# Interface substitutions in a nanobody against a cyclic nucleotide-binding domain protein

The target was a cyclic nucleotide-binding domain-containing protein from Alphaproteobacteria, possibly a single domain of it.

Target sequence: MLLVNSYRLHQMLQLVRDVKKSVNSDLSMEWLKPFMTERQCAAGEILFYKDEKAEDMLYIVSGRFKLVESGIVLPVGAIVGELGMLSPSNMRTQTLECVEAGLVLSVSYSKVEELYVQNPAFGFYFLRLSSARLFQNLETLQQQLNQQMASTAAPKPA

Starting nanobody (VHH): EVQLQASGGGLVQAGGSLRLSCAASRSISSFINMGWYRQAPGKQRELVASILDSGSTHYPDSVKGRFAISRDNAENTVYLQMNSLKPEDTAVYYCNTLNFQLDEFWGQGTQVTVSS

Predicted starting complex, target first:
Amino acid sequence: MLLVNSYRLHQMLQLVRDVKKSVNSDLSMEWLKPFMTERQCAAGEILFYKDEKAEDMLYIVSGRFKLVESGIVLPVGAIVGELGMLSPSNMRTQTLECVEAGLVLSVSYSKVEELYVQNPAFGFYFLRLSSARLFQNLETLQQQLNQQMASTAAPKPA
Amino acid sequence: EVQLQASGGGLVQAGGSLRLSCAASRSISSFINMGWYRQAPGKQRELVASILDSGSTHYPDSVKGRFAISRDNAENTVYLQMNSLKPEDTAVYYCNTLNFQLDEFWGQGTQVTVSS
């Protein structure tokens, strides 16, 4: 089980690198940025809670942010909440906390849907952008898992 | 690839001023955000100023009103004007950028020391 999951994560991380190389010049926030709202966040501020209805996604521009339940610290450039748009319930799966003051950019799910209807090429651009960032997040989780396994390896049973 | 060169640090007495510069190897119009962070010994790096491609600026409460970020597109340079400096502002200051592909780049640090 654990070995099979690690192999699949490694394959996905390799795909992320390949996708980033093949489409890097096309992955740009320029199309989306004009429709985003700036939000200054203070240290200690909760941007959303687990189990809230999700209506927007956030892009971390500066500062430091954490997913409280998992303890994962998100890097600058990370996308948060994109999967809520794709889920049937549209619910936040974790709580997002601002750890050090910073800035996020927000775009509503309804605006993303509107842009897709107006221009189907936006849909493909958005899918590629969101997928690339999601695979980056998986790469980060794989690295953290590998570090934990290296530091906590159990003795082999006799 | 983006190179960022931070400069302008030094030793200053409390209440004094310093101006930091961050020169970029590419046009700064290609960045969604440029910012300044600082890291004191034993502490985590923290944001002290941010300027978006729109010109919007953002500061944490600890420096608001004392620090001002600005940009000069013709010189490909971002500045941090630091006024009313306190010993608590002592740190290595780093500039960084975020491009429209959400790639982050960091410059080398410049030491700022504020004596009491």
């Amino acid at each position: 089980m654990l070995l099979v999951n690690s192999y699949r994560l490694h394959q996905m991380l390799q795909l992320v690198r390949d996708v980033k190389k093949s489409v890097n010049s096309d992955l740009s926030m320029e199309w989306l940025k004009p429709f985003m709202t700036e939000r200054q966040c203070a240290a200690g501020e909760i941007l959303f809670y687990k189990d809230e209805k999700a209506e927007d996604m956030l892009y971390i521009v500066s500062g430091r942010f954490k997913l409280v339940e998992s303890g994962i610290v998100l890097p600058v450039g990370a996308i948060v909440g994109e999967l809520g748009m794709l889920s049937p319930s549209n619910m936040r799966t974790q709580t997002l906390e601002c750890v050090e003051a910073g800035l996020v950019l927000s775009v509503s799910y309804s605006k993303v849907e509107e842009l897709y209807v107006q221009n189907p090429a936006f849909g493909f651009y958005f899918l590629r952008l969101s997928s690339a960032r999601l695979f980056q997040n998986l790469e980060t989780l794989q690295q953290q898992l590998n570090q934990q396994m290296a530091s906590t390896a159990a003795p082999k049973p006799a | 690839e983006v190179q960022l060169q931070a400069s302008g640090g030094g030793l200053v007495q409390a209440g004094g001023s310093l101006r930091l510069s961050c020169a970029a190897s590419r046009s700064i119009s290609s960045f969604i955000n440029m910012g300044w962070y600082r890291q004191a010994p034993g502490k985590q790096r923290e944001l002290v100023a941010s300027i978006l491609d729109s010109g919007s600026t953002h500061y944490p409460d600890s420096v608001k009103g004392r620090f001002a970020i600005s940009r000069d597109n013709a010189e490909n340079t971002v500045y941090l004007q630091m006024n009313s400096l306190k010993p608590e502002d002592t740190a290595v200051y780093y500039c960084n950028t975020l491009n429209f592909q959400l790639d982050e780049f960091w410059g080398q640090g410049t030491q700022v020391t504020v004596s009491s």

The site combined a helix-and-loop stretch of the target, around Met29, Glu30 and Lys33, with strands presenting polar Glu38, Gln40 and Ser62 and hydrophobic Val61, Val76 and Leu103. The nanobody's CDR2 lay against target Lys33, Glu38, Gln40 and Leu103, while CDR3 reached across target Met29, Val61 and Val76.

All structures were models, and effects on binding were predicted from them, not measured. Numbering is sequential along each chain and follows no antibody scheme. Each round modified the best design so far, called the reference, and every substitution was in the nanobody.

## Round 1: Y59G, L98E, L102T and E104M

Nanobody Tyr59 grazed target Gln40. In CDR3, Leu98 rested on target Val61 and Val76, Leu102 on target Met29, Tyr59 and Gly77, and Glu104 on target Val76. Replacing all four was computed to be strongly unfavorable, and no reliable pose emerged. Charge and polarity probably suited the hydrophobic patch poorly, although no substitution was isolated. The starting design remained the reference.

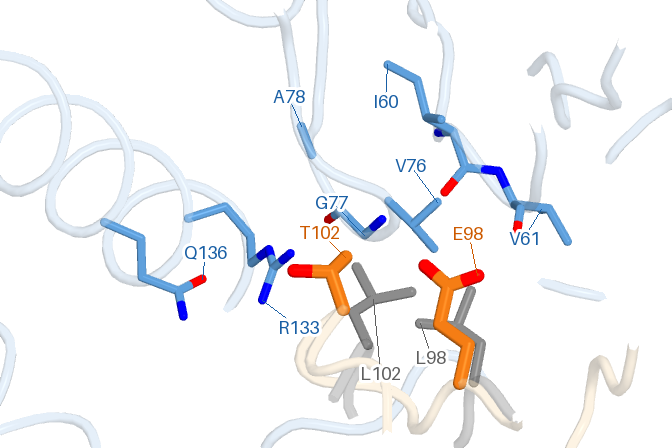
L102T and L98E overlaid on the reference pose near target Val61, Val76 and Gly77, with old side chains gray, new ones orange and target residues blue. Here and below, any dashes link polar atoms that lie close in one sampled model; a bond that most other predictions lack is treated as absent in the text.

## Round 2: D53Y

Asp53 in CDR2 formed a salt bridge with target Lys33. Tyrosine here was computed to be favorable, and the variant became the reference.

Tyr53 lay against target Lys33 and hydrogen-bonded to its backbone. Lysine's long hydrocarbon stem can support a ring, which may have outweighed an exposed charge pair. Nanobody Gln101 also reached target Ser28 and Leu102 reached target Ile79, while framework Tyr37 and Leu47 lost their contacts with target Gly63 and Ser62, respectively.

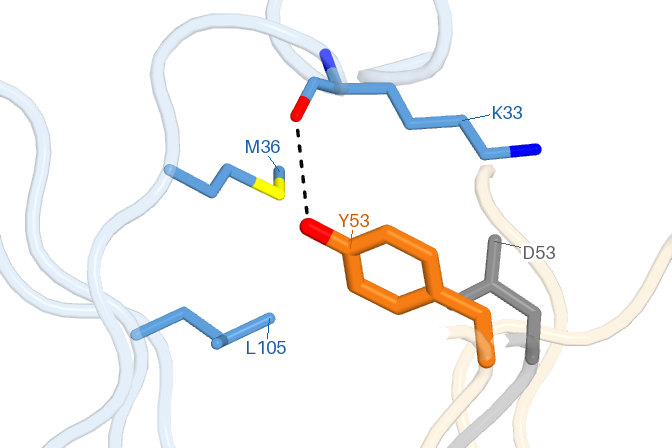
D53Y beside target Lys33, Met36 and Leu105.

## Round 3: H58F

His58 in CDR2 hydrogen-bonded to target Gln40 and packed against both it and target Leu103. The change to phenylalanine was computed to be unfavorable and was dropped.

Phe58 lay instead against target Ala101 and Gly102. Nanobody Ser54 gained a hydrogen bond to target Glu38, but Leu98 lost touch with target Val61. The ring apparently shifted away from histidine's partners without finding an equally good seat.

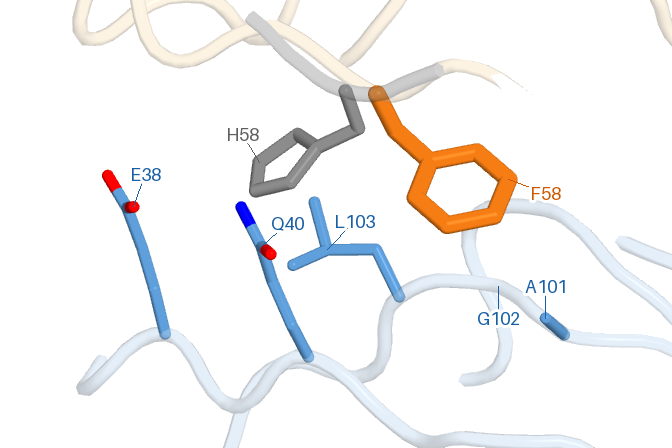
H58F among target Gln40, Ala101, Gly102 and Leu103.

## Round 4: S29D, S54G, S56N and F100S

Nanobody Ser29 and Ser54 only brushed target Lys33 and Glu38, respectively, while Ser56 hydrogen-bonded to that glutamate. Phe100 in CDR3 covered target Met29, Glu30 and Lys33 and made a backbone-to-backbone hydrogen bond with the methionine.

This set was computed to be highly unfavorable, with no dependable placement, and was discarded. Serine could keep the backbone bond but not the ring's broad packing, making F100S a plausible contributor.

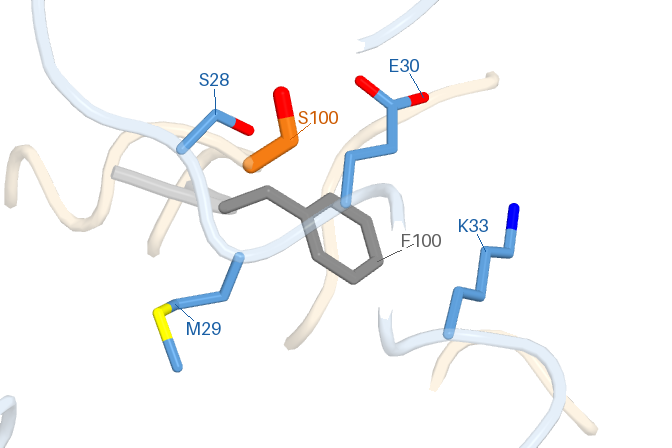
F100S superimposed on the reference pose at target Met29, Glu30 and Lys33.

## Round 5: S50H, Y53D, H58V and F100Y

In CDR2, Ser50 scarcely reached target Ser62, Tyr53 lay on target Lys33, and His58 engaged target Gln40 and Leu103. Phe100 spanned target Met29, Glu30 and Lys33. The combination was computed to be favorable, and all four substitutions entered the reference.

His50 packed against target Ser62 and hydrogen-bonded to it, Asp53 restored the salt bridge, and Val58 settled against target Ser62, Gly102 and Leu103. Tyr100 kept phenylalanine's contacts. Nanobody Asn33 traded packing on target Val61 for a hydrogen bond to its backbone, Ile32 moved from target Leu105 to Val61, and Ser54 bonded to target Glu38.

A longer polar residue at 50 and a compact one at 58 may have fitted together around target Ser62, though none could be credited alone. Val58 also lacked histidine's bond to target Gln40, so losing that bond probably did not fully explain round 3.

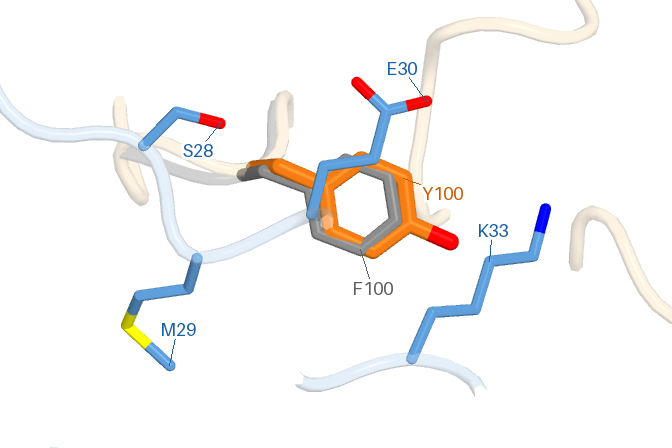
F100Y against target Ser28, Met29, Glu30 and Lys33.

## Round 6: S54D, V58Y, Q101L and L102F

Nanobody Ser54 bonded to target Glu38, and Val58 sat against target Ser62, Gly102 and Leu103. Gln101 touched target Ser28, and Leu102 nestled among target Met29, Tyr59, Gly77 and Ile79.

Computed to be strongly unfavorable, the variant had no credible pose and was set aside. Aspartate may have repelled target Glu38, and the added rings may have crowded their sites.

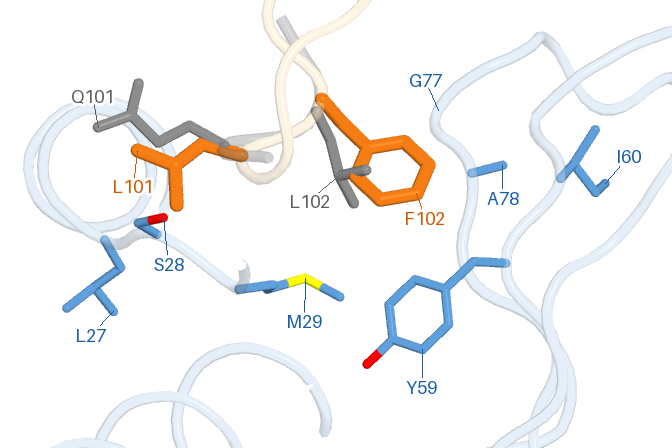
L102F and Q101L laid onto the reference pose near target Ser28, Met29, Tyr59 and Gly77.

## Round 7: S29G, N33F, L52R and Y100W

In CDR1, Ser29 grazed target Lys33 and Asn33 bonded to the backbone of target Val61. Nanobody Leu52 contacted target Glu38 and Leu103, and Tyr100 covered target Met29, Glu30 and Lys33.

Together the substitutions were computed to be very unfavorable, leaving the pose uncertain and the reference unchanged. Three positions grew bulkier, and phenylalanine could not supply asparagine's hydrogen bond; either effect could have contributed.

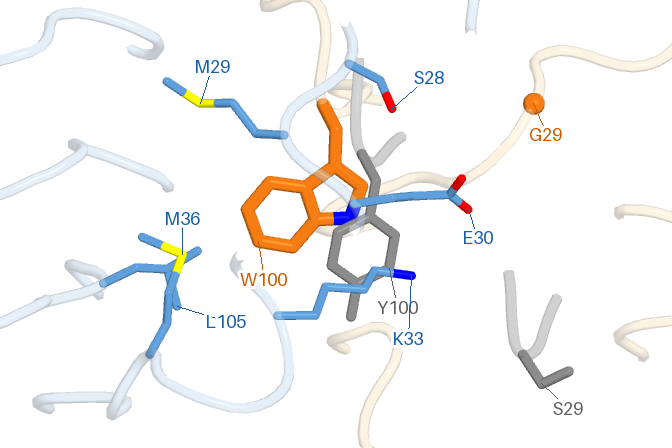
Y100W and S29G with target Met29, Glu30, Lys33 and Met36.

## Round 8: V58D, L98E, Y100W and L102V

All four original nanobody residues provided packing: Val58 around target Leu103, Leu98 on target Val61, Val76 and Gly77, and Tyr100 and Leu102 against target Met29 and nearby residues.

The outcome was computed to be strongly unfavorable, without a trustworthy complex, and nothing was retained. Carboxylates at 58 and 98 would probably pay heavily for shedding water against nonpolar surfaces.

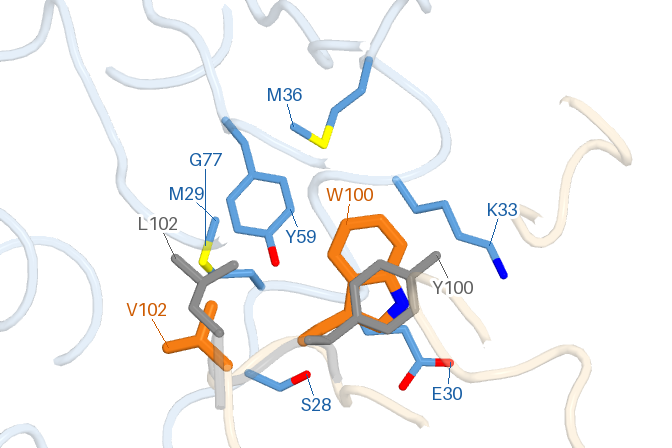
Y100W and L102V near target Met29, Lys33, Tyr59 and Gly77.

## Round 9: S54N, S56D, Q101L and L102A

Nanobody Ser54 and Ser56 both hydrogen-bonded to target Glu38. Gln101 met target Ser28, and Leu102 filled the space by target Met29 and Ile79.

No convincing pose was found for this variant, which was computed to be highly unfavorable and was rejected. Asp56 would face a like charge, and alanine would likely leave much of leucine's space empty.

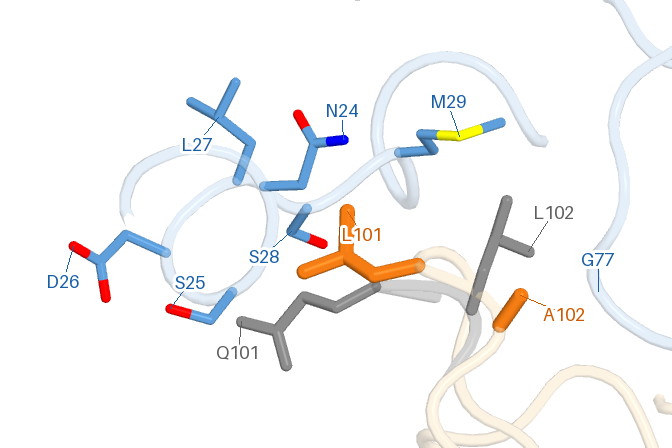
L102A and Q101L overlaid on the reference pose beside target Leu27, Ser28, Met29 and Gly77.

## Round 10: I32L and L52G

Ile32 in CDR1 rested on target Val61, and Leu52 in CDR2 on target Glu38 and Leu103. The pair was computed to be strongly unfavorable, could not be placed reliably and was dropped. Glycine removed the side chain and probably loosened the loop, though altered branching at 32 may also have mattered.

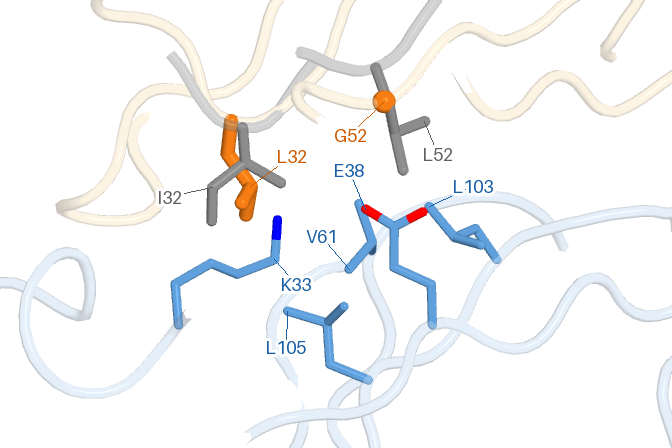
I32L and L52G with target Glu38, Val61, Leu103 and Leu105.

## Round 11: S29G and Y100L

Nanobody Ser29 lay at the edge of target Lys33, whereas Tyr100 packed broadly over target Met29, Glu30 and Lys33. These substitutions were computed to be very unfavorable and gave no secure pose, so the reference stood. Leucine may have been a poor replacement for a flat ring, but added flexibility from glycine could not be excluded.

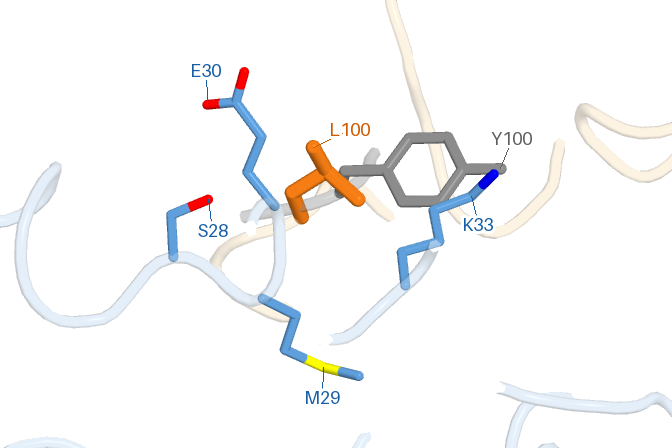
Y100L at target Ser28, Met29, Glu30 and Lys33.

## Round 12: N33L

Asn33 in CDR1 hydrogen-bonded to the backbone of target Val61. On its own, leucine was computed to be strongly unfavorable; the pose became uncertain, and asparagine stayed. The two residues are similar in size, so the likely cause was loss of the amide, which left a target backbone group facing a nonpolar side chain.

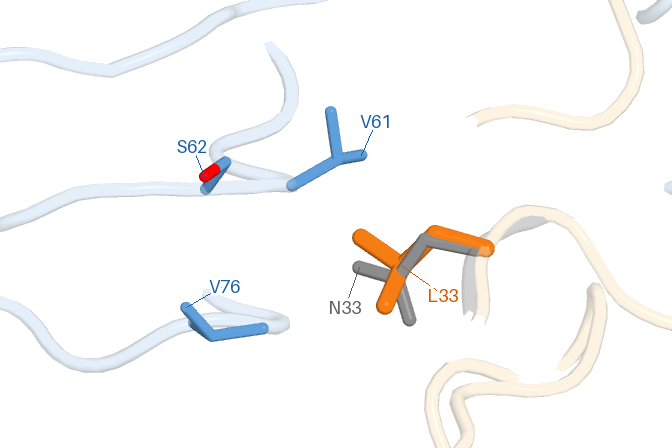
N33L superimposed on the reference pose near target Val61, Ser62 and Val76.

## Round 13: S29G, D53Y, L98N and L102I

Nanobody Ser29 brushed target Lys33, and Asp53 paired with its charge. Leu98 and Leu102 covered the patch formed by target Met29, Tyr59, Val61, Val76, Gly77 and Ile79.

The set was computed to be highly unfavorable, lacked a reliable pose and was discarded. Since D53Y had helped in round 2, the other changes were likelier causes, particularly polar asparagine against the target's valines.

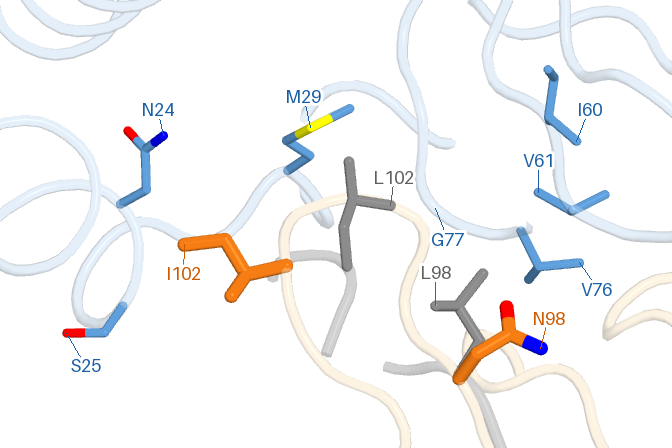
L102I and L98N laid onto the reference pose by target Met29, Val61, Val76 and Gly77.

## Round 14: T57K and V58E

In CDR2, Thr57 bonded through its backbone to target Gln40, and Val58 packed against target Ser62, Gly102 and Leu103. Introducing both charges was computed to be strongly unfavorable, with no well-defined complex, and neither was kept. Lysine could in principle preserve a backbone bond, so glutamate beside target Leu103 was the more plausible problem.

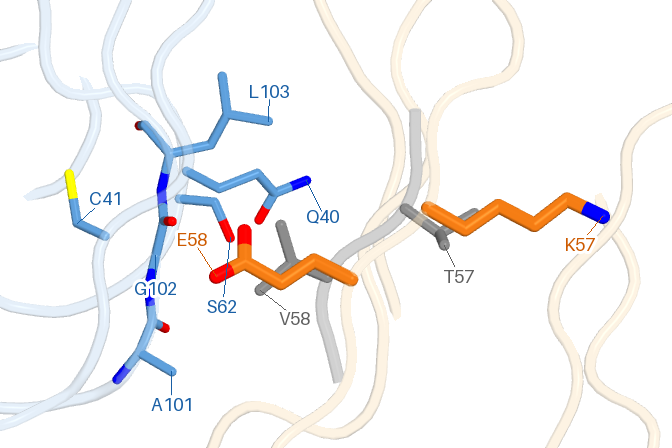
V58E and T57K overlaid on the reference pose near target Gln40, Ser62, Gly102 and Leu103.

## Round 15: N33D, H50S, D53S and Y100F

Nanobody Asn33 bonded to the target Val61 backbone, His50 to target Ser62, and Asp53 to target Lys33 through a salt bridge. Tyr100 lay over target Met29, Glu30 and Lys33.

This variant was computed to be very unfavorable and was abandoned without a credible pose. Phe100 had served in earlier references, which suggested that disturbing the three polar interactions mattered more.

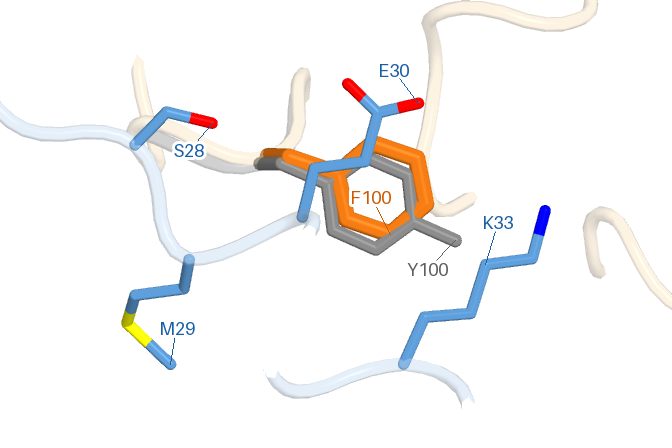
Y100F superimposed on the reference pose against target Met29, Glu30 and Lys33.

## Round 16: L102F

Leu102 in CDR3 sat among target Met29, Tyr59, Gly77 and Ile79. Phenylalanine alone was computed to be strongly unfavorable, leaving no dependable pose, and leucine was retained. Hydrophobicity was evidently not enough: the larger, rigid ring probably did not fit. This substitution could also have accounted for round 6.

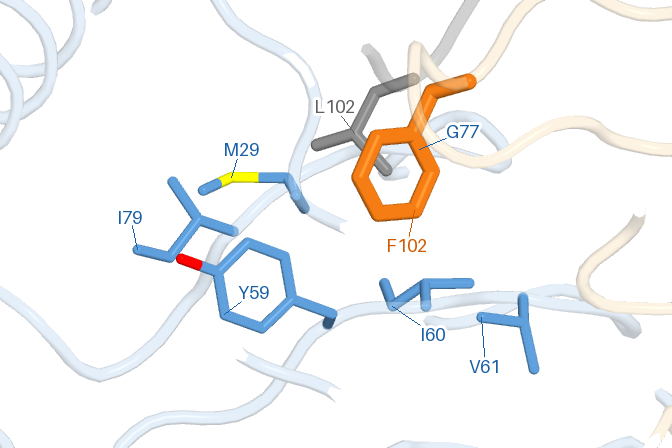
L102F among target Met29, Tyr59, Gly77 and Ile79.

## Round 17: N33L, D53S, L98I and Y100F

Nanobody Asn33 bonded to the backbone of target Val61, and Leu98 packed on that valine and target Val76 and Gly77. Asp53 and Tyr100 both engaged target Lys33.

The four changes were computed to be highly unfavorable, yielded no convincing placement and were dropped. N33L had done as badly alone, so little could be inferred about the others.

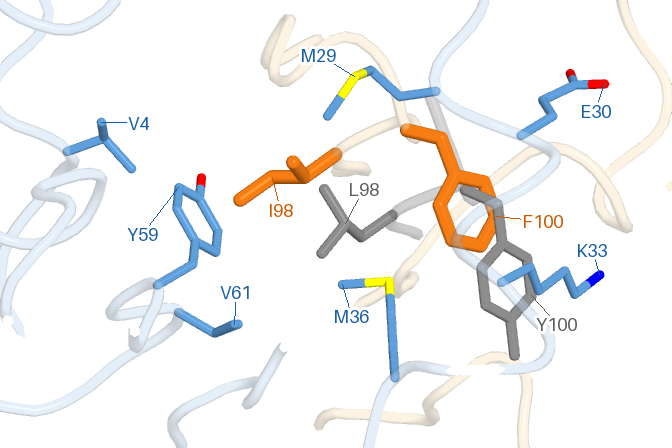
Y100F and L98I with target Met29, Glu30, Lys33 and Val61.

## Round 18: L52V and D53Y

In CDR2, Leu52 contacted target Glu38 and Leu103, and Asp53 formed its salt bridge with target Lys33. The pair was computed to be favorable and became the reference.

Val52 kept only the contact with target Leu103, while Tyr53 packed on target Lys33 and Leu105. Nanobody Tyr100 gained a hydrogen bond to target Lys33, and Glu104 left target Val76. Tyrosine's benefit would agree with round 2, and the shorter valine may have made room for it, but their contributions were not separated.

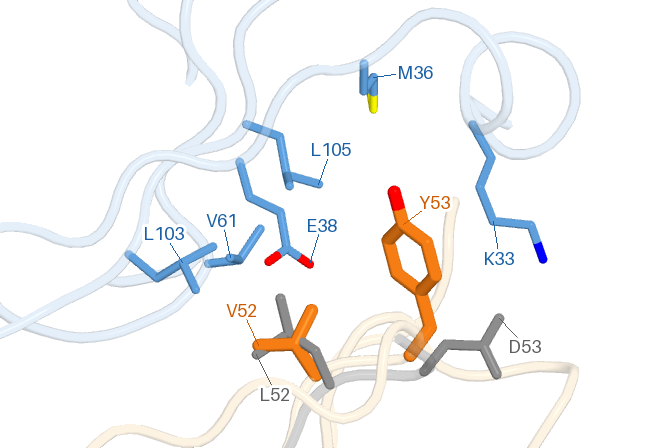
L52V and D53Y near target Lys33, Glu38, Leu103 and Leu105.

## The final design

The round 18 variant was the best overall, carrying S50H, L52V, D53Y, H58V and F100Y. It was computed to be much more favorable than the start, with moderate confidence in its interface.

Final sequence: EVQLQASGGGLVQAGGSLRLSCAASRSISSFINMGWYRQAPGKQRELVAHIVYSGSTVYPDSVKGRFAISRDNAENTVYLQMNSLKPEDTAVYYCNTLNYQLDEFWGQGTQVTVSS

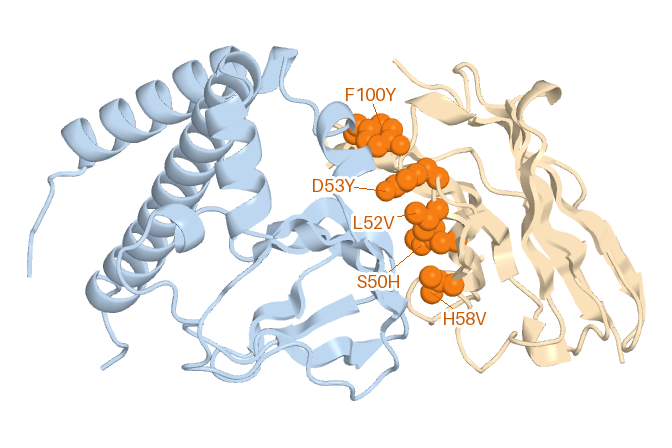
The whole final complex, with the target pale blue, the nanobody pale orange and side chains that differ from the start as orange spheres.

## What the predictions favor against this target

The predictions favored aromatic side chains at nanobody positions 53 and 100, packed around target Lys33, although Asp53 was also workable. Leucines at 98 and 102 suited the hydrophobic patch between target Met29 and Val76, and compact valines at 52 and 58 suited target Leu103. Neutral hydrogen-bonding residues completed the modelled interface: Asn33 to the target Val61 backbone, His50 to target Ser62, and Ser54 and Ser56 to target Glu38.

Single substitutions gave the clearest warnings, against leucine at nanobody position 33 and phenylalanine at 102 or, less severely, 58. Evidence from combinations was weaker, but argued against acids facing target Glu38, charged or polar replacements for Leu98 and Leu102, acids at 58, glycine at 52 and loss of the ring at 100.